# Side-chain changes in a minibinder against SigH

The target is the ECF RNA polymerase sigma factor SigH from Bacillota.

Target sequence: MDDIQYTERALGCERRLYRVAIALLRSDADAADAIQEAVFKGWMHREALRDGERFEAWLMRILVNECRNIQRKWKGRPEPLNEQIVSAQGAPDPALQDAIRRLPERLRLPLLLHHLEGYSLREISSILKIPETTAKSRLYQARSALRQALSPEVGR

Starting binder sequence: GEEKKQALKDYIVFTDKKIADIRKELQELRKQIVESGIKNGKPDPELVKQHEDAEKEGDEVFEQRNEYLPKNFAEEDIKEMYRIVAREQ

The two are predicted to dock like this:
Amino acid sequence: MDDIQYTERALGCERRLYRVAIALLRSDADAADAIQEAVFKGWMHREALRDGERFEAWLMRILVNECRNIQRKWKGRPEPLNEQIVSAQGAPDPALQDAIRRLPERLRLPLLLHHLEGYSLREISSILKIPETTAKSRLYQARSALRQALSPEVGR
Amino acid sequence: GEEKKQALKDYIVFTDKKIADIRKELQELRKQIVESGIKNGKPDPELVKQHEDAEKEGDEVFEQRNEYLPKNFAEEDIKEMYRIVAREQ
Repeated sequence: MDDIQYTERALGCERRLYRVAIALLRSDADAADAIQEAVFKGWMHREALRDGERFEAWLMRILVNECRNIQRKWKGRPEPLNEQIVSAQGAPDPALQDAIRRLPERLRLPLLLHHLEGYSLREISSILKIPETTAKSRLYQARSALRQALSPEVGR
Repeated sequence: GEEKKQALKDYIVFTDKKIADIRKELQELRKQIVESGIKNGKPDPELVKQHEDAEKEGDEVFEQRNEYLPKNFAEEDIKEMYRIVAREQ
């Protein structure tokens, strides 16, 4: 893949990369740094992209790894607020915001990748380096946890 | 007390500034590496080495801070100070 091809494909991913990065990291500065480093590492290793692997999922895997590297450096820091998901959904529901924020990352990240970014279970498996069955189970658990947290008390 | 909280804040702010400076250096090196790769057909190995060294320096700042803070401050105080510093940015 030549430099023009790489640049065009990476730019096509930028909005998706940003939404995932800001959901994992605590600031725009950290998210921007993670994206720049991921795009740079993708450029350095673009010959490693295998036939049949989608560019967007491959680059997203690099981004997620970079975000996790940054998170490991944050010992003792509070979890990031996931405001980007709420903003993308229009008028925010505070209960929905709290429910998503309270999800452990292992549930929240598959939820984001599937429902917000439209990745298949196979792609989520590749991005997160987990079995497809695990991805499916985590999606089910995430939806169940949100439903329970958001379940209205029908009676009094 | 207040003296210990100020010391914690000063340490976090100082190390955050060092990290920000290293990030700026990494950003500049990434630009130069890509430019060298386009111009010369492959990335300049000296610039790649400088990028690796700057990454290592950044990792060391985080590692030293992550070791120092729990040894000298309570976990709850560390978390609260990170929130305070983030709000003040």

All structures and binding outcomes here are predictions from modeled interfaces, not measurements.

## The target's acidic patch and the loop around R77

In the modeled complex, the V48A+K79H variant binds less favorably than the parent sequence, here the starting binder. In binder helix 2, A48 loses valine's faint contact with target M44, while H79 in helix 3 settles against target P78. Binder I38 also leaves target D3. These losses may outweigh the gain at P78, but neither change is isolated.

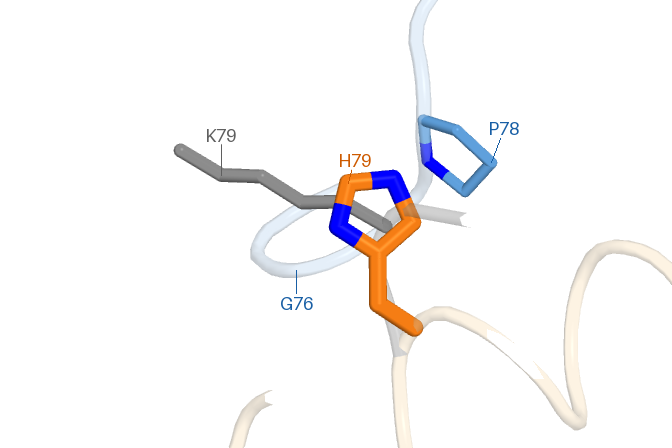
K79H beside target G76 and P78, with the old side chain gray, the new one orange and target residues blue. Throughout, dashed lines are the polar contacts of just the one model drawn; the text counts only contacts that most of the models share.

The next step, R23Q+R83M, leaves the predicted hold neither tighter nor looser. Neutral Q23 in binder helix 1 gives up salt bridges to target D30 and D33, while M83 in helix 3 still rests on target P78. New contacts, from binder V48 to target M44 and binder N66 to the backbone of target R72, may compensate. The parent sequence stays.

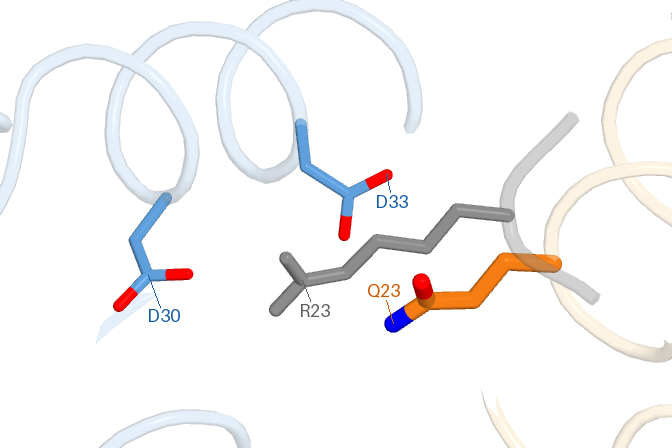
R23Q near target D30 and D33.

The binder bearing R30N+V34I is predicted to perform like the parent sequence and is not adopted. In binder helix 1, R30 forms salt bridges with target D33 and E37, hydrogen-bonds to Q36 and lies against F40. The shorter asparagine manages only an E37 hydrogen bond and the F40 contact. Binder I34 covers target F40 and W43 as valine does. Its extra bulk, or new contacts from binder Q27 and Y82, may offset the lost charge.

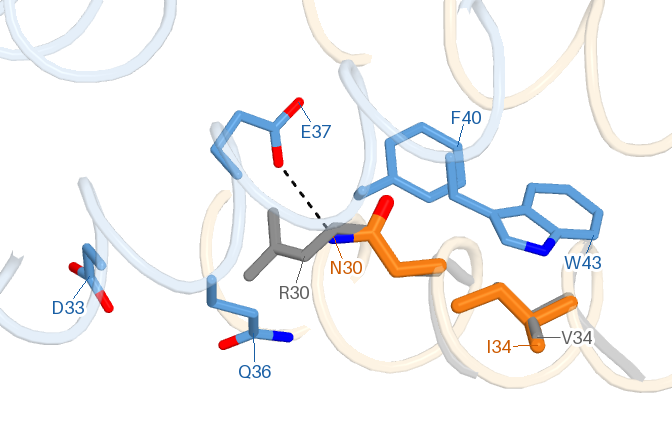
R30N+V34I with target D33, Q36, E37, F40 and W43.

For D16W+D59Q, the computed effect on binding is strongly unfavorable. Binder D16 in helix 1 and D59 in helix 2 pair with target R77 and K73, respectively, and both replacements are uncharged. The variant cannot be placed reliably, so lost salt bridges and tryptophan's bulk are only possible causes.

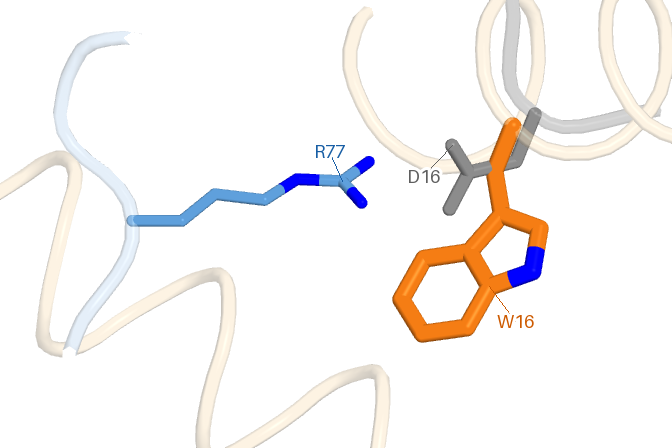
D16W near target R77, with the variant laid onto the earlier design's pose.

## The surface around target F40, W43 and M44

When modeled with the target, the P43D variant binds less favorably than the parent sequence. This binder loop proline nestles against target W43 and M44, whereas aspartate hydrogen-bonds to W43 and pairs with target R46. Binder R30 also loses target Q36, and binder I38 moves from target D3 to W43. Polar contacts appear to be a poor exchange for proline's nonpolar fit and rigidity.

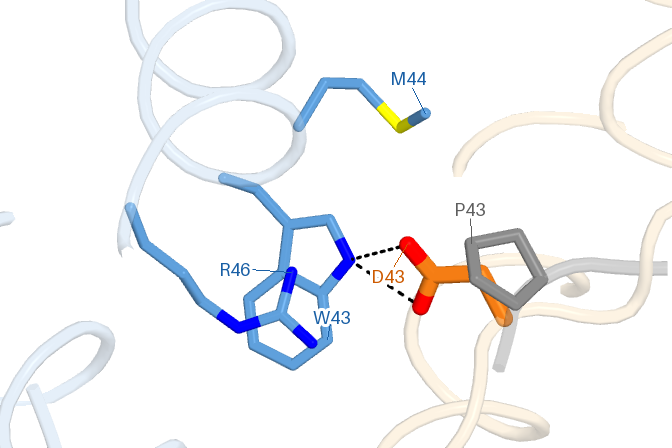
P43D with target W43, M44 and R46.

With R30Y+V48S, the expected hold is much looser. Tyrosine cannot reproduce the salt bridges from binder R30 to target D33 and E37, and serine puts a polar group where binder V48 grazes target M44. The missing charge is a plausible cause, though no dependable structure shows the new contacts.

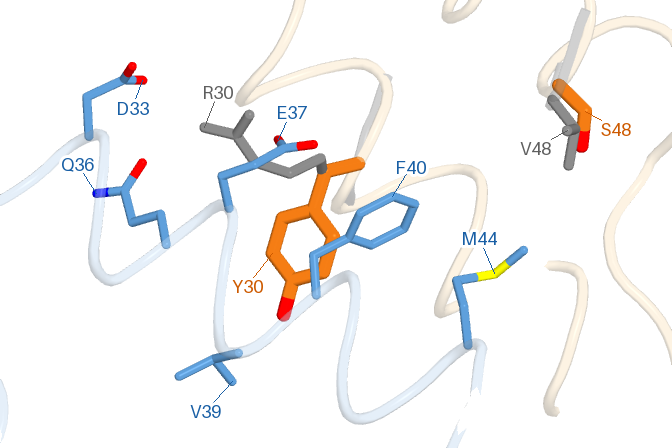
R30Y+V48S near target D33, Q36, E37, F40 and M44, with the variant laid onto the earlier design's pose.

## Target K73 to P78, and target D3

The binder bearing R65H+K79Q is predicted to match the parent sequence, which is retained. Histidine in binder helix 2 removes a positive charge close to target R77 but makes little contact itself. Binder Q79, like lysine, only brushes target P78, where binder Y82 takes over from R83. Easing the repulsion brings no evident gain in this combination.

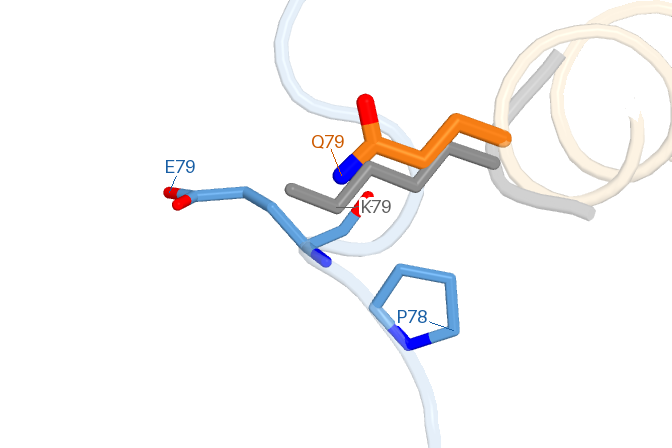
K79Q beside target P78 and E79, with the old binder laid onto the new pose.

The binder with N66I is a far weaker predicted hit than the parent sequence. N66 in binder helix 2 hydrogen-bonds to the backbone of target K73 and leans on K75. Isoleucine's side chain cannot make that bond. The variant has no trustworthy placement, but the result suggests that the asparagine helps anchor this part of the target.

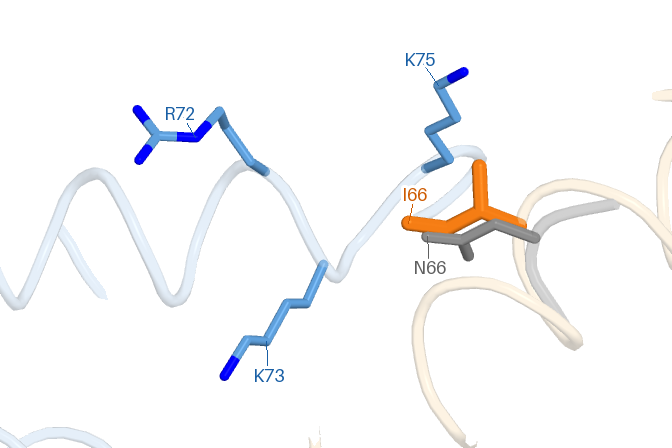
N66I near target R72, K73 and K75, with the variant laid onto the earlier design's pose.

For I38K+R65L, the predicted effect is favorable, and the variant becomes the parent sequence. K38 in binder helix 1 keeps the contact with target D3 and adds a salt bridge. Binder L65 removes the like charge near target R77 and lightly touches target W74. Binder I19 also gains W74, while binder K79 and Y82 gain target P78. Better charge matching and added packing could both contribute, and this step does not separate the two changes.

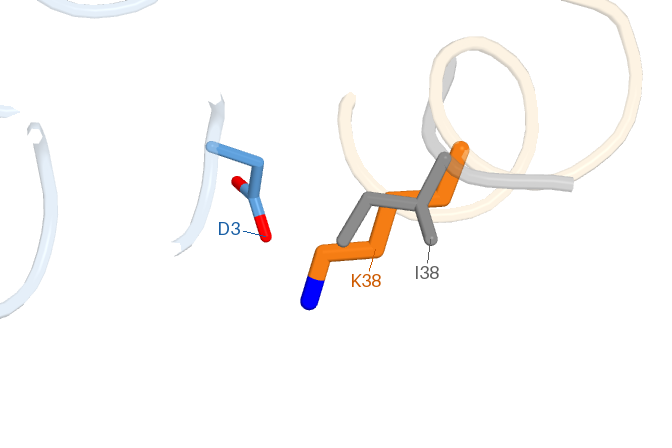
I38K beside target D3.

## Binder helix 1 and its helix 2 neighbors

In the modeled complex, R30V+R83V binds far less favorably than the new parent sequence. Binder R30 here engages target Q36, E37 and F40, whereas binder R83 has no stable partner. A short, nonpolar valine at position 30 is therefore the likelier culprit, although the variant's binding geometry is uncertain.

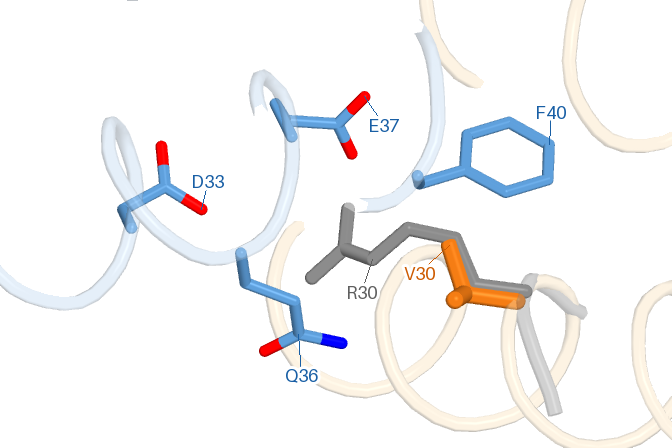
R30V with target D33, Q36, E37 and F40.

The step R30P+V34A greatly loosens the predicted hold. Proline removes arginine's polar bonds to target Q36 and E37 and may distort binder helix 1. Alanine offers less surface than valine to target F40 and W43. With no reliable model of the complex, these explanations rest on general chemistry.

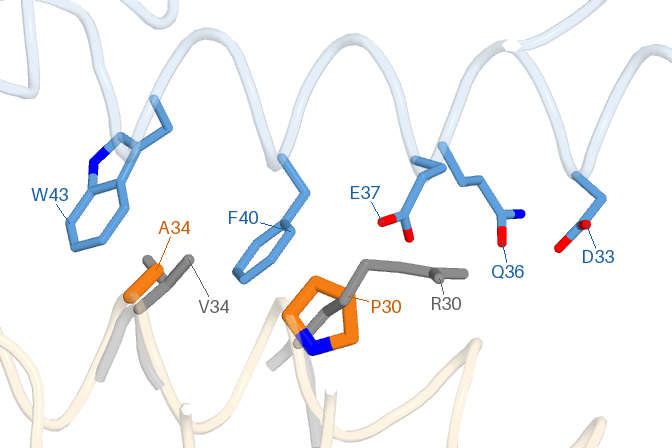
R30P+V34A near target D33, Q36, E37, F40 and W43, with the variant laid onto the earlier design's pose.

The binder bearing D16M is predicted to outperform the parent sequence and replaces it. By this stage, binder D16 no longer pairs with target R77 and merely skims W74. Methionine packs against that tryptophan, as binder L65 now does too. A flexible nonpolar chain probably suits the indole ring better than an unpaired carboxylate.

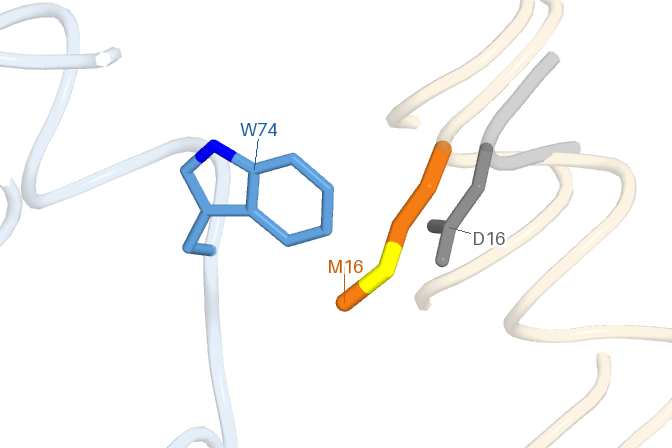
D16M beside target W74.

The binder with K38I+G58I is a stronger predicted hit and becomes the parent sequence. Binder K38 has no salt bridge in the preceding model, and the restored isoleucine likewise just rests on target D3. Neither glycine nor isoleucine at binder position 58 touches the target steadily, so these contacts do not explain the gain. Replacing a flexible glycine might stabilize helix 2, but that change is not tested alone.

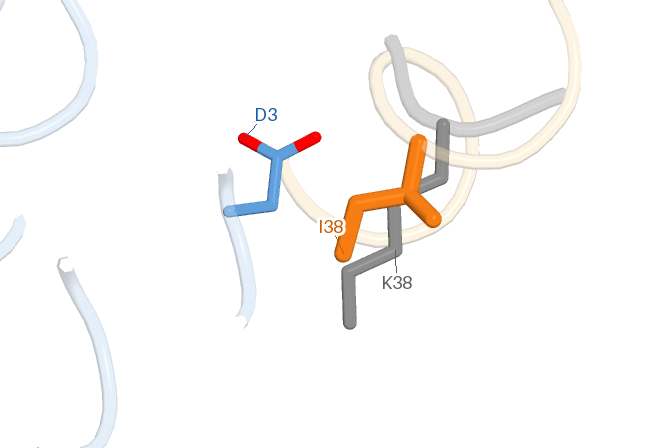
K38I beside target D3.

For I38L+L65M, the computed effect is unfavorable. Both binder positions keep their target partners, D3 and W74, respectively. Elsewhere, binder V34 loses target F40, while binder M16 regains a W74 contact absent from the current parent sequence. A poorer fit at F40 is possible, but the contacts give no clear explanation.

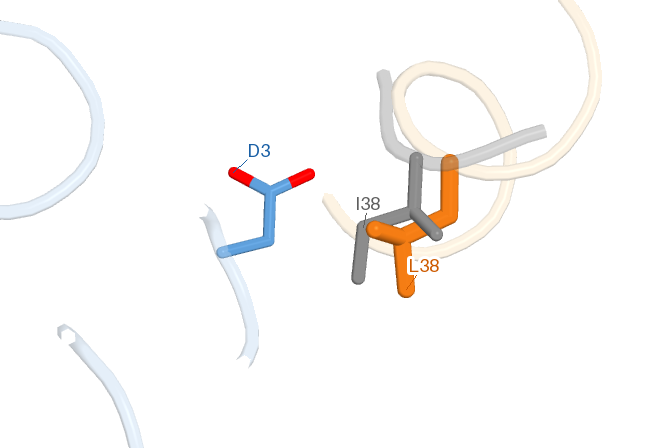
I38L beside target D3.

## Around target E37 and F40

When modeled with the target, H51Y+N66D binds far less favorably than the parent sequence. Y51 in binder helix 2 keeps histidine's contact with target F40, reaches M44 and hydrogen-bonds to E37. Binder D66 gains a salt bridge to target K75 but loses the bond to the K73 backbone, probably because aspartate lacks asparagine's hydrogen-bond donor. The binder shifts, taking its I19 off target W74 and moving its R23 from target D30 toward the like-charged K73. New local bonds apparently do not repay this wider disruption.

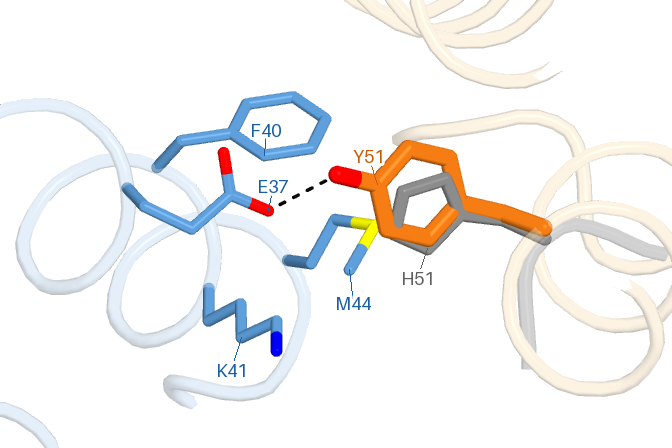
H51Y with target E37, F40, K41 and M44, with the old binder laid onto the new pose.

With R30N alone, the predicted hold is much looser. Binder N30 again hydrogen-bonds to target E37 and touches F40, but forfeits the salt bridges and the Q36 contacts. Binder Q27 forms hydrogen bonds to target D33 and Q36, apparently without making up the loss. The earlier neutral result for R30N+V34I could reflect either compensation by V34I or the different parent sequence.

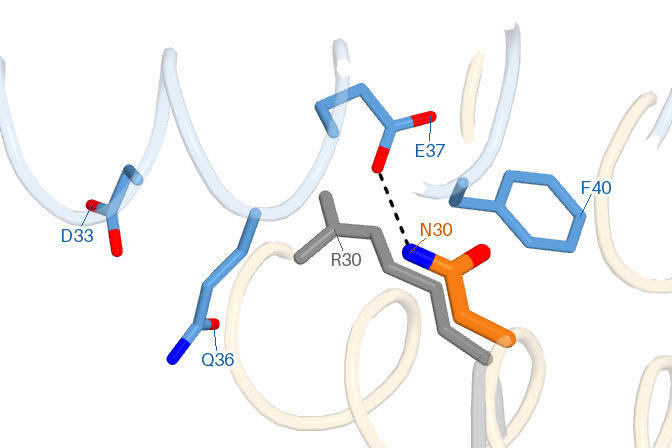
R30N with target D33, Q36, E37 and F40.

The binder bearing R30Q is predicted to underperform the parent sequence. Glutamine hydrogen-bonds to both target Q36 and E37 and stays against F40, but it forms no salt bridges, and binder R23 also loses target D30. Its longer reach may explain why it costs less than asparagine.

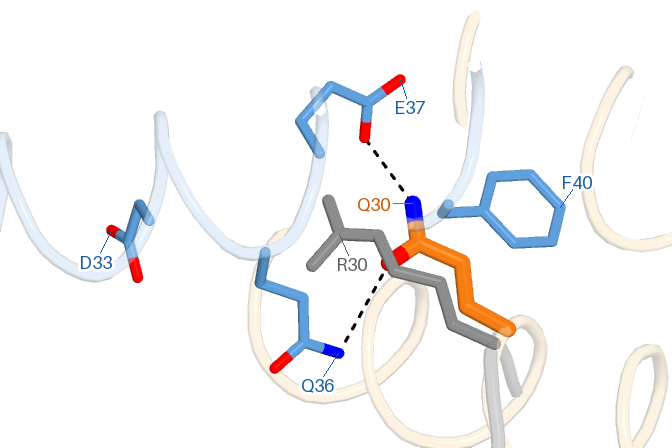
R30Q with target D33, Q36, E37 and F40.

## The interface as a whole

The best design overall carries D16M+G58I+R65L, with position 38 back to isoleucine. It is predicted to bind far better than the starting binder, and its interface is modeled with confidence.

Final binder sequence: GEEKKQALKDYIVFTMKKIADIRKELQELRKQIVESGIKNGKPDPELVKQHEDAEKEIDEVFEQLNEYLPKNFAEEDIKEMYRIVAREQ

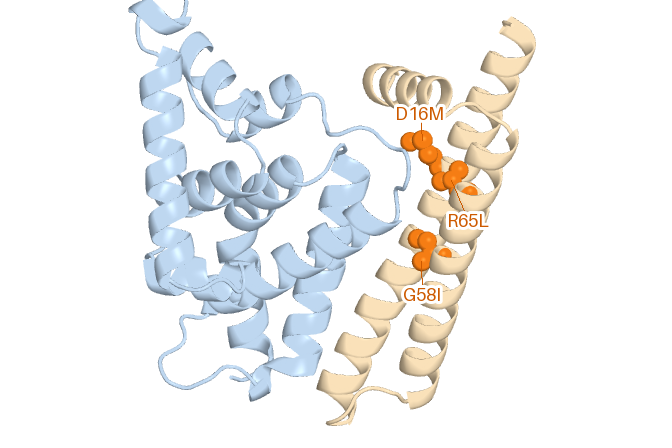
The whole final complex, with the target pale blue, the binder pale orange and side chains that differ from the start as orange spheres.

The predictions favor long, positively charged side chains facing the target's acidic patch. Binder R30 spans target D33, Q36, E37 and F40, and no variant replacing it improves on its parent sequence. Binder R23 pairs with target D30 and D33, though its loss is tolerated alongside R83M.

They also favor nonpolar or aromatic cover for the target's rings. Binder I33, V34, P43 and H51 meet the surface formed by target F40, W43 and M44, while binder I19, F62, L65 and Y82 surround target W74. Methionine is preferred to an unpaired aspartate at binder position 16, although its W74 contact comes and goes. Binder I58 accompanies a gain without any steady target contact. Near target K73, the best model keeps an acid at binder position 59 for the side chain and an asparagine at 66 for the backbone.

The predictions disfavor a neutral replacement for binder R30 on its own, aspartate in place of binder P43, and side chains at binder position 66 that give up the backbone hydrogen bond. The pairs D16W+D59Q, V48A+K79H and I38L+L65M are also disfavored. In these models, an added salt bridge appears to be a poor trade when it displaces existing packing or shifts the binder on the target.